# Mutating a nanobody against a DUF192 protein

The target was a DUF192 domain-containing protein from Cyanophyceae, possibly a single domain of a longer chain.

Target sequence: MADPRGQQLAVTAVTTLGGEEIFLEVAATPQQQALGLMYRDALPDDRGMLFPLGRPRPVSFWMKNVPVALDMVFIYNGTVQGIAADVPPCTADPCPTYGPGDQLIDQVIELRAGRAAELGLSEGDEVVIAPL

Starting nanobody: QVQLQESGGGLVQSGGSLRLSCAASRNISSFYETGWYRQAPGNQRELVASITSGGITNYVDSVKGRFTISRDIAENTVYLQMNSLNPEDTAVYYCKGLRGPGLIFDAYWGKGTQVTVSS

Backbone model:
């Protein structure tokens, strides 16, 4: 059931992951990043959401109000730093958070759960994100 | 800018106790969660205990019943009381704080304090 509280963001970036083009909704503003994929149904296989973080810093993400599982791909300087795979919805407070420790992160891509494995993504992989 | 500073580490005999402190440069009530992690040489950093802004605590199974996380909002400090220590508890202990609006949390880490438990 579609929830009207969910956001649909402009697809303004693309990346090739595992040989497949993935089109990215870009959460460019703090408000867009705070909402993320909350209240959204599963993303299509060729879609993701990009969170550009600006200055590199350690971060963690949660799954509050996200109704489906997701993969989280943590990126620094064009290289995958870690992947939180098959992260489940948060059904009760307190919500767990997921991040690759104190490593610096400058971008995060969220994908449908299982998608990172299907694409063969691993730590150390190069990720090039281009504007559309 | 948030700074976290750990203290209270040291050398202790097996069966002994230590109390770790984490002083924050900003009001700890503004954190979604604060907690303690530890890292032994050659291992990844692992959660030990955490406490949310609402006071909900969580512990890794290996420390349940032995360690207690607490906080003093007036002193802007988070504590880890460690009892019945054994050599497997030897590690650098790090304080972590999570702050942020919603889905994305900035993660702040202290520089760590060494705990060594002799047999």
């Amino acid at each position: 059931m579609a929830d009207p509280r969910g956001q649909q963001l402009a697809v303004t970036a693309v990346t090739t992951l595992g040989g497949e083009e993935i089109f990215l909704e870009v959460a460019a503003t703090p408000q867009q990043q705070a909402l993320g994929l909350m209240y959204r149904d599963a993303l299509p296989d060729d879609r993701g959401m990009l969170f550009p973080l600006g200055r590199p810093r350690p971060v963690s993400f949660w799954m509050k109000n996200v109704p489906v599982a997701l993969d989280m791909v943590f990126i620094y300087n064009g290289t995958v730093q870690g992947i939180a795979a098959d992260v489940p919805p948060c059904t009760a407070d307190p919500c767990p958070t997921y991040g690759p420790g104190d490593q610096l992160i400058d971008q995060v891509i969220e994908l449908r759960a299982g998608r990172a494995a299907e694409l063969g993504l691993s730590e150390g992989d190069e990720v090039v994100i281009a504007p559309l | 800018q948030v700074q976290l500073q750990e203290s209270g580490g040291g050398l202790v005999q097996s069966g002994g106790s230590l109390r770790l402190s984490c002083a924050a440069s900003r009001n700890i009530s503004s954190f979604y969660e604060t907690g303690w992690y530890r890292q032994a040489p050659g291992n990844q950093r692992e959660l030990v205990a955490s406490i949310t802004s609402g006071g909900i605590t969580n512990y890794v199974d290996s420390v349940k019943g032995r360690f207690t996380i607490s906080r003093d909002i007036a002193e802007n400090t988070v504590y880890l009381q460690m009892n019945s220590l054994n050599p497997e508890d030897t590690a650098v202990y790090y304080c972590k704080g999570l702050r942020g609006p919603g889905l994305i949390f900035d993660a702040y880490w202290g520089k760590g304090t060494q705990v060594t438990v002799s047999s």

Residues are numbered sequentially along each chain, without an antibody scheme. The site included the target strand Val59 to Phe61, the flanking loop residues Arg57, Pro58 and Trp62, a helical stretch from Gln33 to Leu35, and a loop carrying Pro94 and Thr97. The nanobody's CDR3 lay along the strand, joined to it by backbone hydrogen bonds. All structures and binding effects here were computed, not measured.

## Trial 1: Leu103Gly/Ile104Glu

In CDR3, Leu103 touched target Ala34, Leu35, Met38 and Trp62, while Ile104 lay against target Gln33, Phe51, Val59 and Phe61. The double mutation came out far behind the start in the prediction, with no reliable bound arrangement. Removing one hydrophobic side chain and putting a charge on the next probably left this largely nonpolar patch poorly matched.

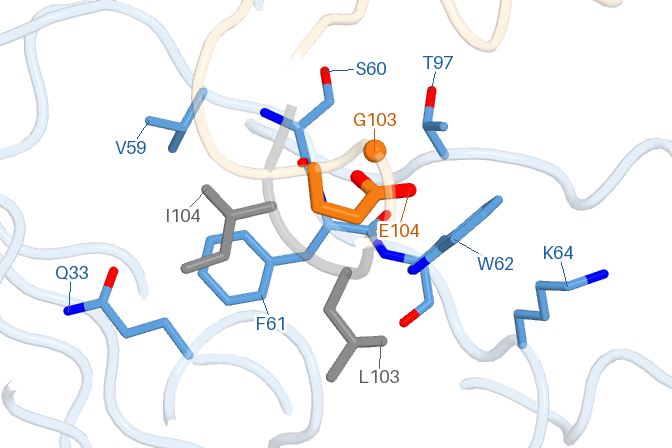
Leu103Gly/Ile104Glu near target Val59, Phe61 and Trp62, with old side chains gray, new ones orange and target residues blue. The close-ups each come from a single predicted structure, whose polar contacts are dashed; the text counts only contacts that most of the models share.

## Trial 2: Pro101Asp/Ala107Val

CDR3 Pro101 had no lasting target contact. Ala107 touched target Pro58 and Val59 and made a backbone hydrogen bond to Pro58. The pair was predicted to bind better and became the working design.

Val107 kept those contacts and reached target Ser60, while Asp101 found no steady partner. Binder Gly102 gained a hydrogen bond to target Trp62, Leu103 exchanged target Met38 for Phe61, and framework Trp109 lost target Gly101. Fuller packing by valine or a loop freed from proline's constraint could have helped, but the two were not separated.

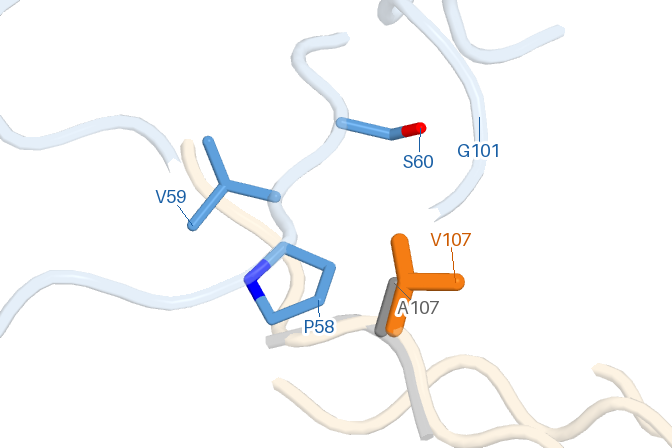
Ala107Val beside target Pro58, Val59 and Ser60.

## Trial 3: Leu98Asp/Phe105Ile

Both CDR3 residues touched target Thr97. Phe105 also rested on target Trp62 and paired with the backbone of Ser60. Predicted binding was far worse than for the working design, and no convincing complex formed. Losing the aromatic ring, partly burying a carboxylate, or both may have been responsible.

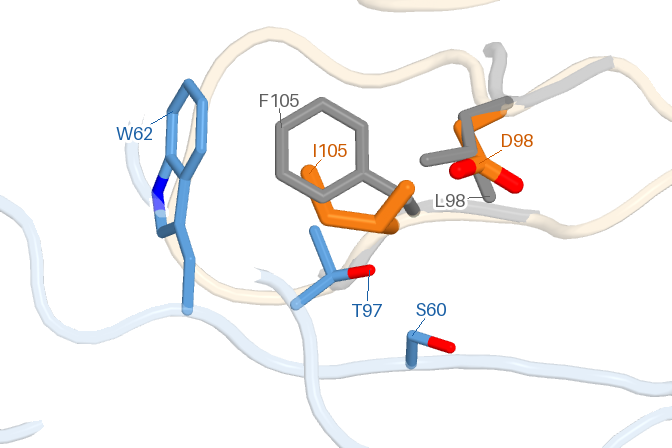
Leu98Asp/Phe105Ile with target Ser60, Trp62 and Thr97.

## Trial 4: Leu103Ser/Phe105Thr

Binder Leu103 now contacted target Ala34, Phe51, Phe61 and Trp62, and Phe105 shared that tryptophan. This variant fell far behind in the prediction and could not be placed with confidence. Small hydroxyl side chains probably covered the aromatic surface poorly.

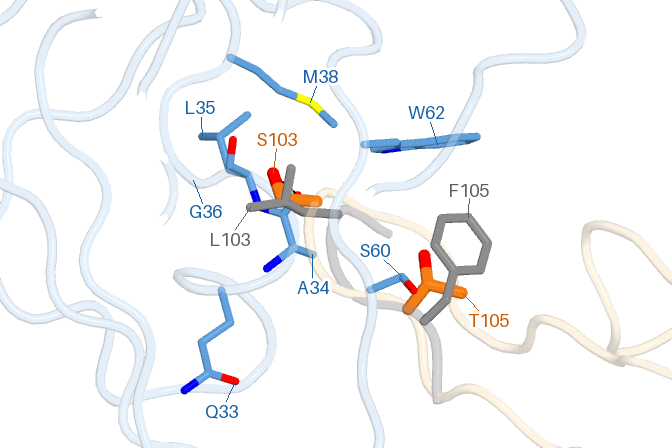
Leu103Ser/Phe105Thr near target Ala34, Met38, Ser60 and Trp62.

## Trial 5: Thr52Ser/Phe105Tyr

Thr52 in CDR2 touched target Pro94, while Phe105 met target Trp62 and Thr97. The result was predicted to bind far worse, without a dependable docking geometry. Tyrosine's hydroxyl may have been hard to accommodate, although the methyl group lost at position 52 could also have mattered.

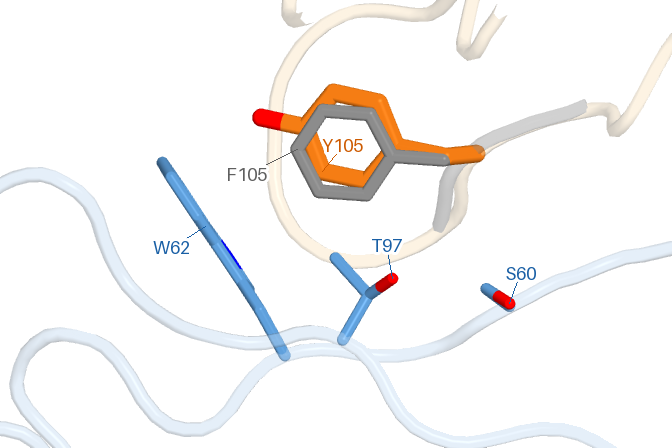
Phe105Tyr beside target Ser60, Trp62 and Thr97.

## Trial 6: Val107Leu

CDR3 Val107 sat against target Pro58, Val59 and Ser60. Leucine came out behind in the prediction. It preserved the backbone bond and the packing on Pro58 and Val59, but touched target Gly101 in place of Ser60. Valine's compact, beta-branched shape probably suited the strand pairing better.

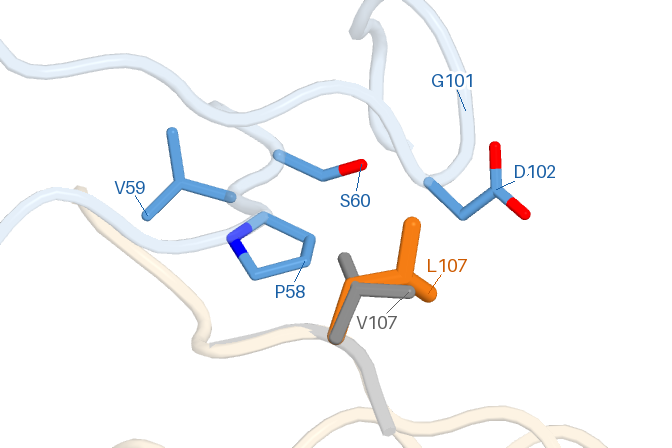
Val107Leu with target Pro58, Val59, Ser60 and Gly101.

## Trial 7: Leu98Asn/Asp106Glu

In CDR3, Leu98 contacted target Thr97, and Asp106 formed a salt bridge with target Arg57. The prediction put this pair far behind and offered no trustworthy interface. Glutamate kept the charge, so its extra length may have strained the salt bridge, or asparagine may have fitted poorly beside Thr97.

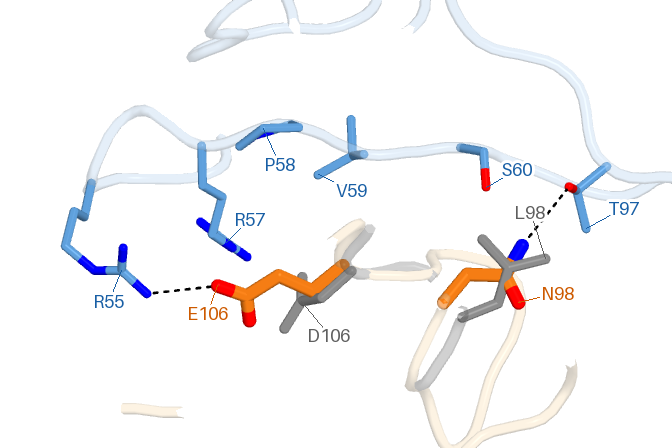
Leu98Asn/Asp106Glu near target Arg57, Ser60 and Thr97.

## Trial 8: Ile104Asn

Binder Ile104 nestled against target Gln33, Val59 and Phe61. With asparagine there, the nanobody was predicted to bind far worse and had no well-defined placement. Because this lone mutation changed polarity much more than size, it suggested that position 104 needed a hydrophobic side chain.

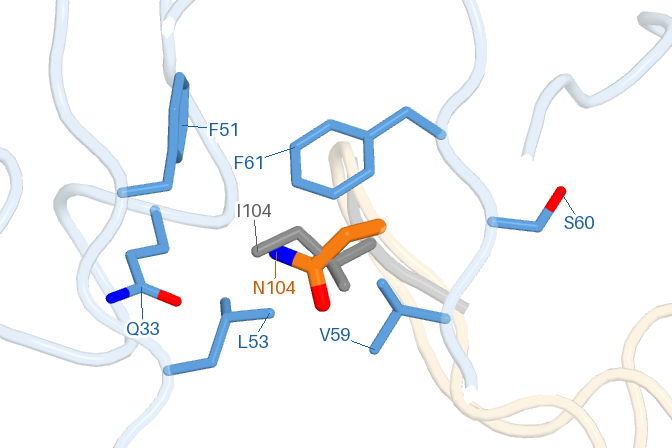
Ile104Asn among target Gln33, Phe51, Val59 and Phe61.

## Trial 9: Tyr32Arg/Leu98Phe

CDR1 Tyr32 leaned on target Trp62 and hydrogen-bonded to the backbone of Cys95, while binder Leu98 met target Thr97. The variant finished far behind in the prediction, with its binding mode unresolved. Arginine may have failed to replace tyrosine's dual role, and a rigid ring at position 98 may have added to the cost.

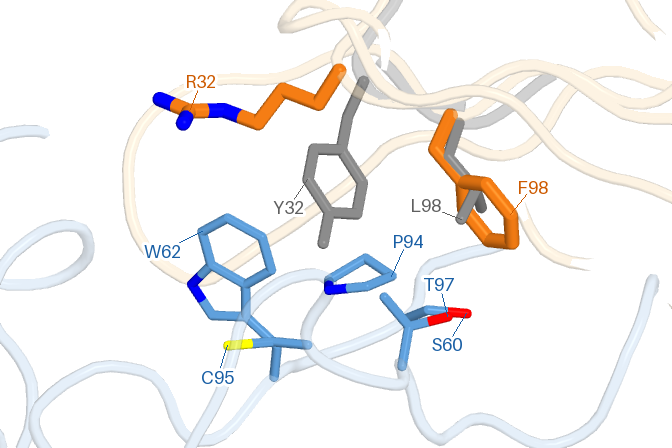
Tyr32Arg/Leu98Phe with target Trp62, Cys95 and Thr97.

## Trial 10: Ile104Leu

Binder Ile104, still against target Gln33, Val59 and Phe61, was exchanged for its isomer. Leucine came out ahead in the prediction and entered the working design.

Leu104 had the same partners, so its own contacts did not explain the gain. Neighboring Leu103, however, moved from target Phe51 and Phe61 to Leu35, Gly36 and Met38, and binder Thr52 eased away from target Pro94. The different branching may have let the loop settle more favorably.

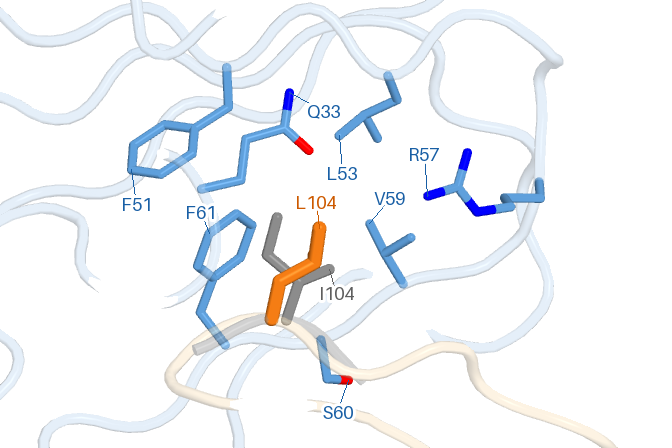
Ile104Leu among target Gln33, Val59 and Phe61.

## Trial 11: Leu103Trp/Phe105Thr

Binder Leu103 now touched target Leu35, Gly36, Met38, Trp62 and Val66, and Phe105 remained on target Trp62 and Thr97. Far worse binding was predicted, and no credible complex emerged. Tryptophan may have crowded the site, but this trial also shared the loss of Phe105 with earlier unfavorable variants.

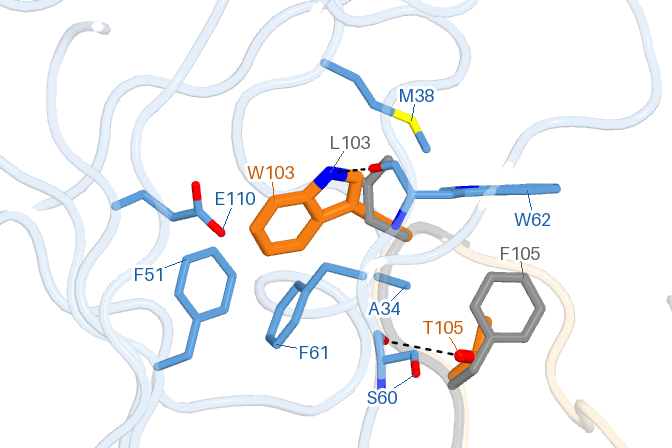
Leu103Trp/Phe105Thr near target Met38, Phe61 and Trp62.

## Trial 12: Thr34Ile

Thr34 in CDR1 made no consistent contact with the target. The mutation came out about level in the prediction and was not kept. Isoleucine did not engage the target either, which probably explained the lack of effect.

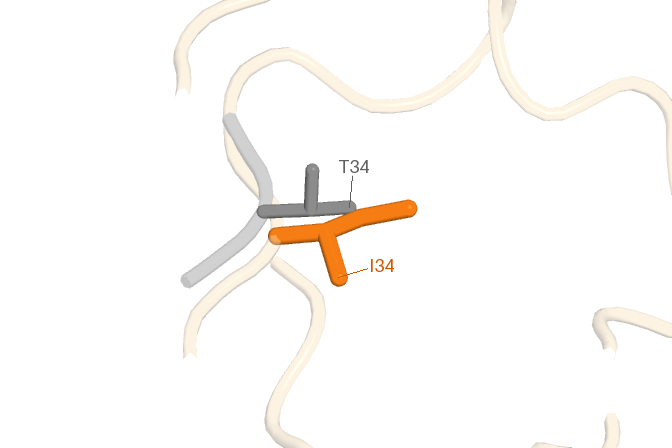
Thr34Ile, with no target residue close enough to be drawn.

## Trial 13: Leu98Trp/Leu103Met

Binder Leu98 lay on target Thr97, and Leu103 occupied the patch around target Met38 and Trp62. This combination was predicted to bind worse. Trp98 added a hydrogen bond to Thr97. Met103 kept its backbone bonds and reached target Phe61, but no longer packed against Leu35, Met38 or Trp62. That loss, or tryptophan's bulk, may have outweighed the new bond.

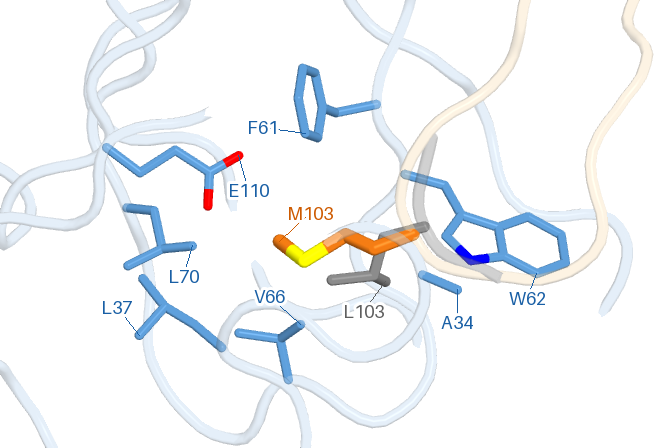
Leu103Met with target Ala34, Phe61, Trp62 and Val66.

## Trial 14: Thr52Met/Val107Trp

CDR2 Thr52 only grazed target Pro94, whereas CDR3 Val107 lay along target Pro58 to Ser60. The pair landed far behind in the prediction, lacking a reliable fit. Given leucine's result at position 107, tryptophan was plausibly too large, though Met52 could have contributed.

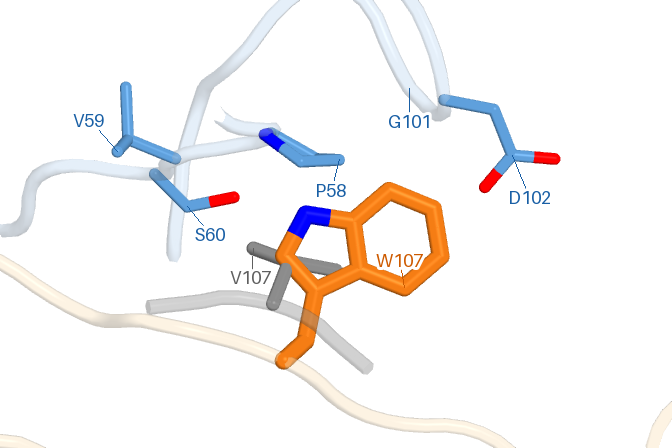
Val107Trp beside target Pro58, Val59, Ser60 and Gly101.

## Trial 15: Leu98Gln/Leu103Val

Binder Leu98 offered target Thr97 only nonpolar contact, while Leu103 touched target Leu35, Gly36, Met38, Trp62 and Val66. The prediction placed this variant ahead, making it the working design.

Gln98 still touched Thr97 and hydrogen-bonded to both it and target Ser60. Val103 retained the backbone bonds to target Ala34 and Trp62 and packed against Met38, Phe61 and Trp62. Elsewhere, framework Arg45 formed a salt bridge with target Asp102, Leu104 reached target Leu53, and Phe105 met target Ser60. An amide long enough to reach both polar neighbors probably suited position 98, but neither mutation was tested alone.

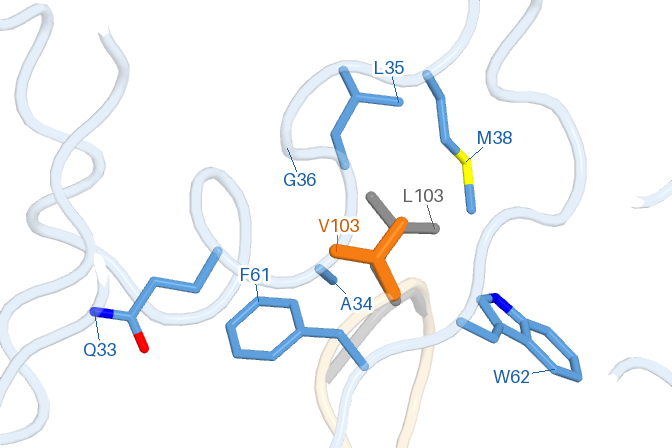
Leu103Val with target Ala34, Met38, Phe61 and Trp62.

## Trial 16: Thr34Ile

CDR1 Thr34 still lacked a steady target partner in the updated working design. Predicted binding was essentially unchanged, and threonine stayed. Ile34 again made no lasting contact, consistent with a position outside the interface.

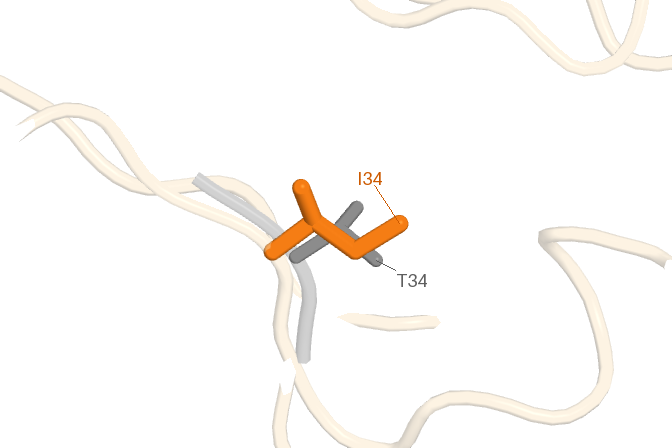
Thr34Ile, with no target residue within drawing range.

## The final design

The best design came from trial 15 and carried Leu98Gln/Pro101Asp/Leu103Val/Ile104Leu/Ala107Val. It was predicted to bind far better than the start, with moderate confidence in the modelled interface.

Final sequence: QVQLQESGGGLVQSGGSLRLSCAASRNISSFYETGWYRQAPGNQRELVASITSGGITNYVDSVKGRFTISRDIAENTVYLQMNSLNPEDTAVYYCKGQRGDGVLFDVYWGKGTQVTVSS

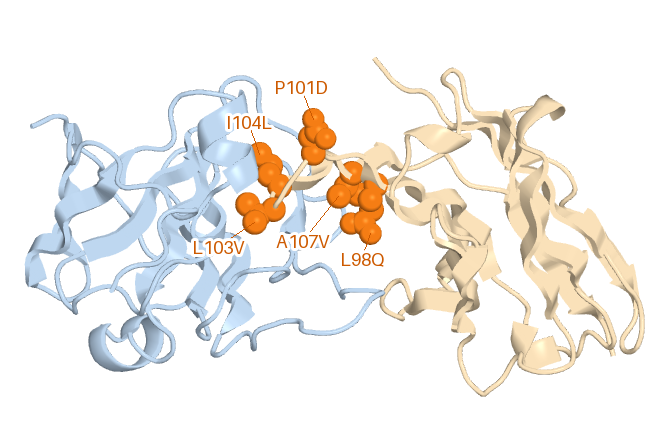
The final complex, with the target pale blue, the binder pale orange and side chains that differ from the start as orange spheres.

## What this target wants from a binder

The predictions favored a CDR3 whose backbone at positions 103, 105 and 107 paired with target Trp62, Ser60 and Pro58. Along that stretch they favored a modest aliphatic side chain at 103, leucine at 104, phenylalanine at 105 and valine at 107. Glutamine at 98, introduced together with Val103, supplied hydrogen bonds to target Ser60 and Thr97.

Around this core, the best model had salt bridges from binder Asp106 to target Arg57 and from binder Arg45 to target Asp102. Binder Tyr32 and Ile56 rested on target Trp62 and Pro94, respectively.

The clearest things to avoid were a polar residue at 104 and a side chain larger than valine at 107. The predictions also disfavored every variant that replaced Phe105 or put glycine, serine, methionine or tryptophan at 103, although that evidence came entirely from paired mutations.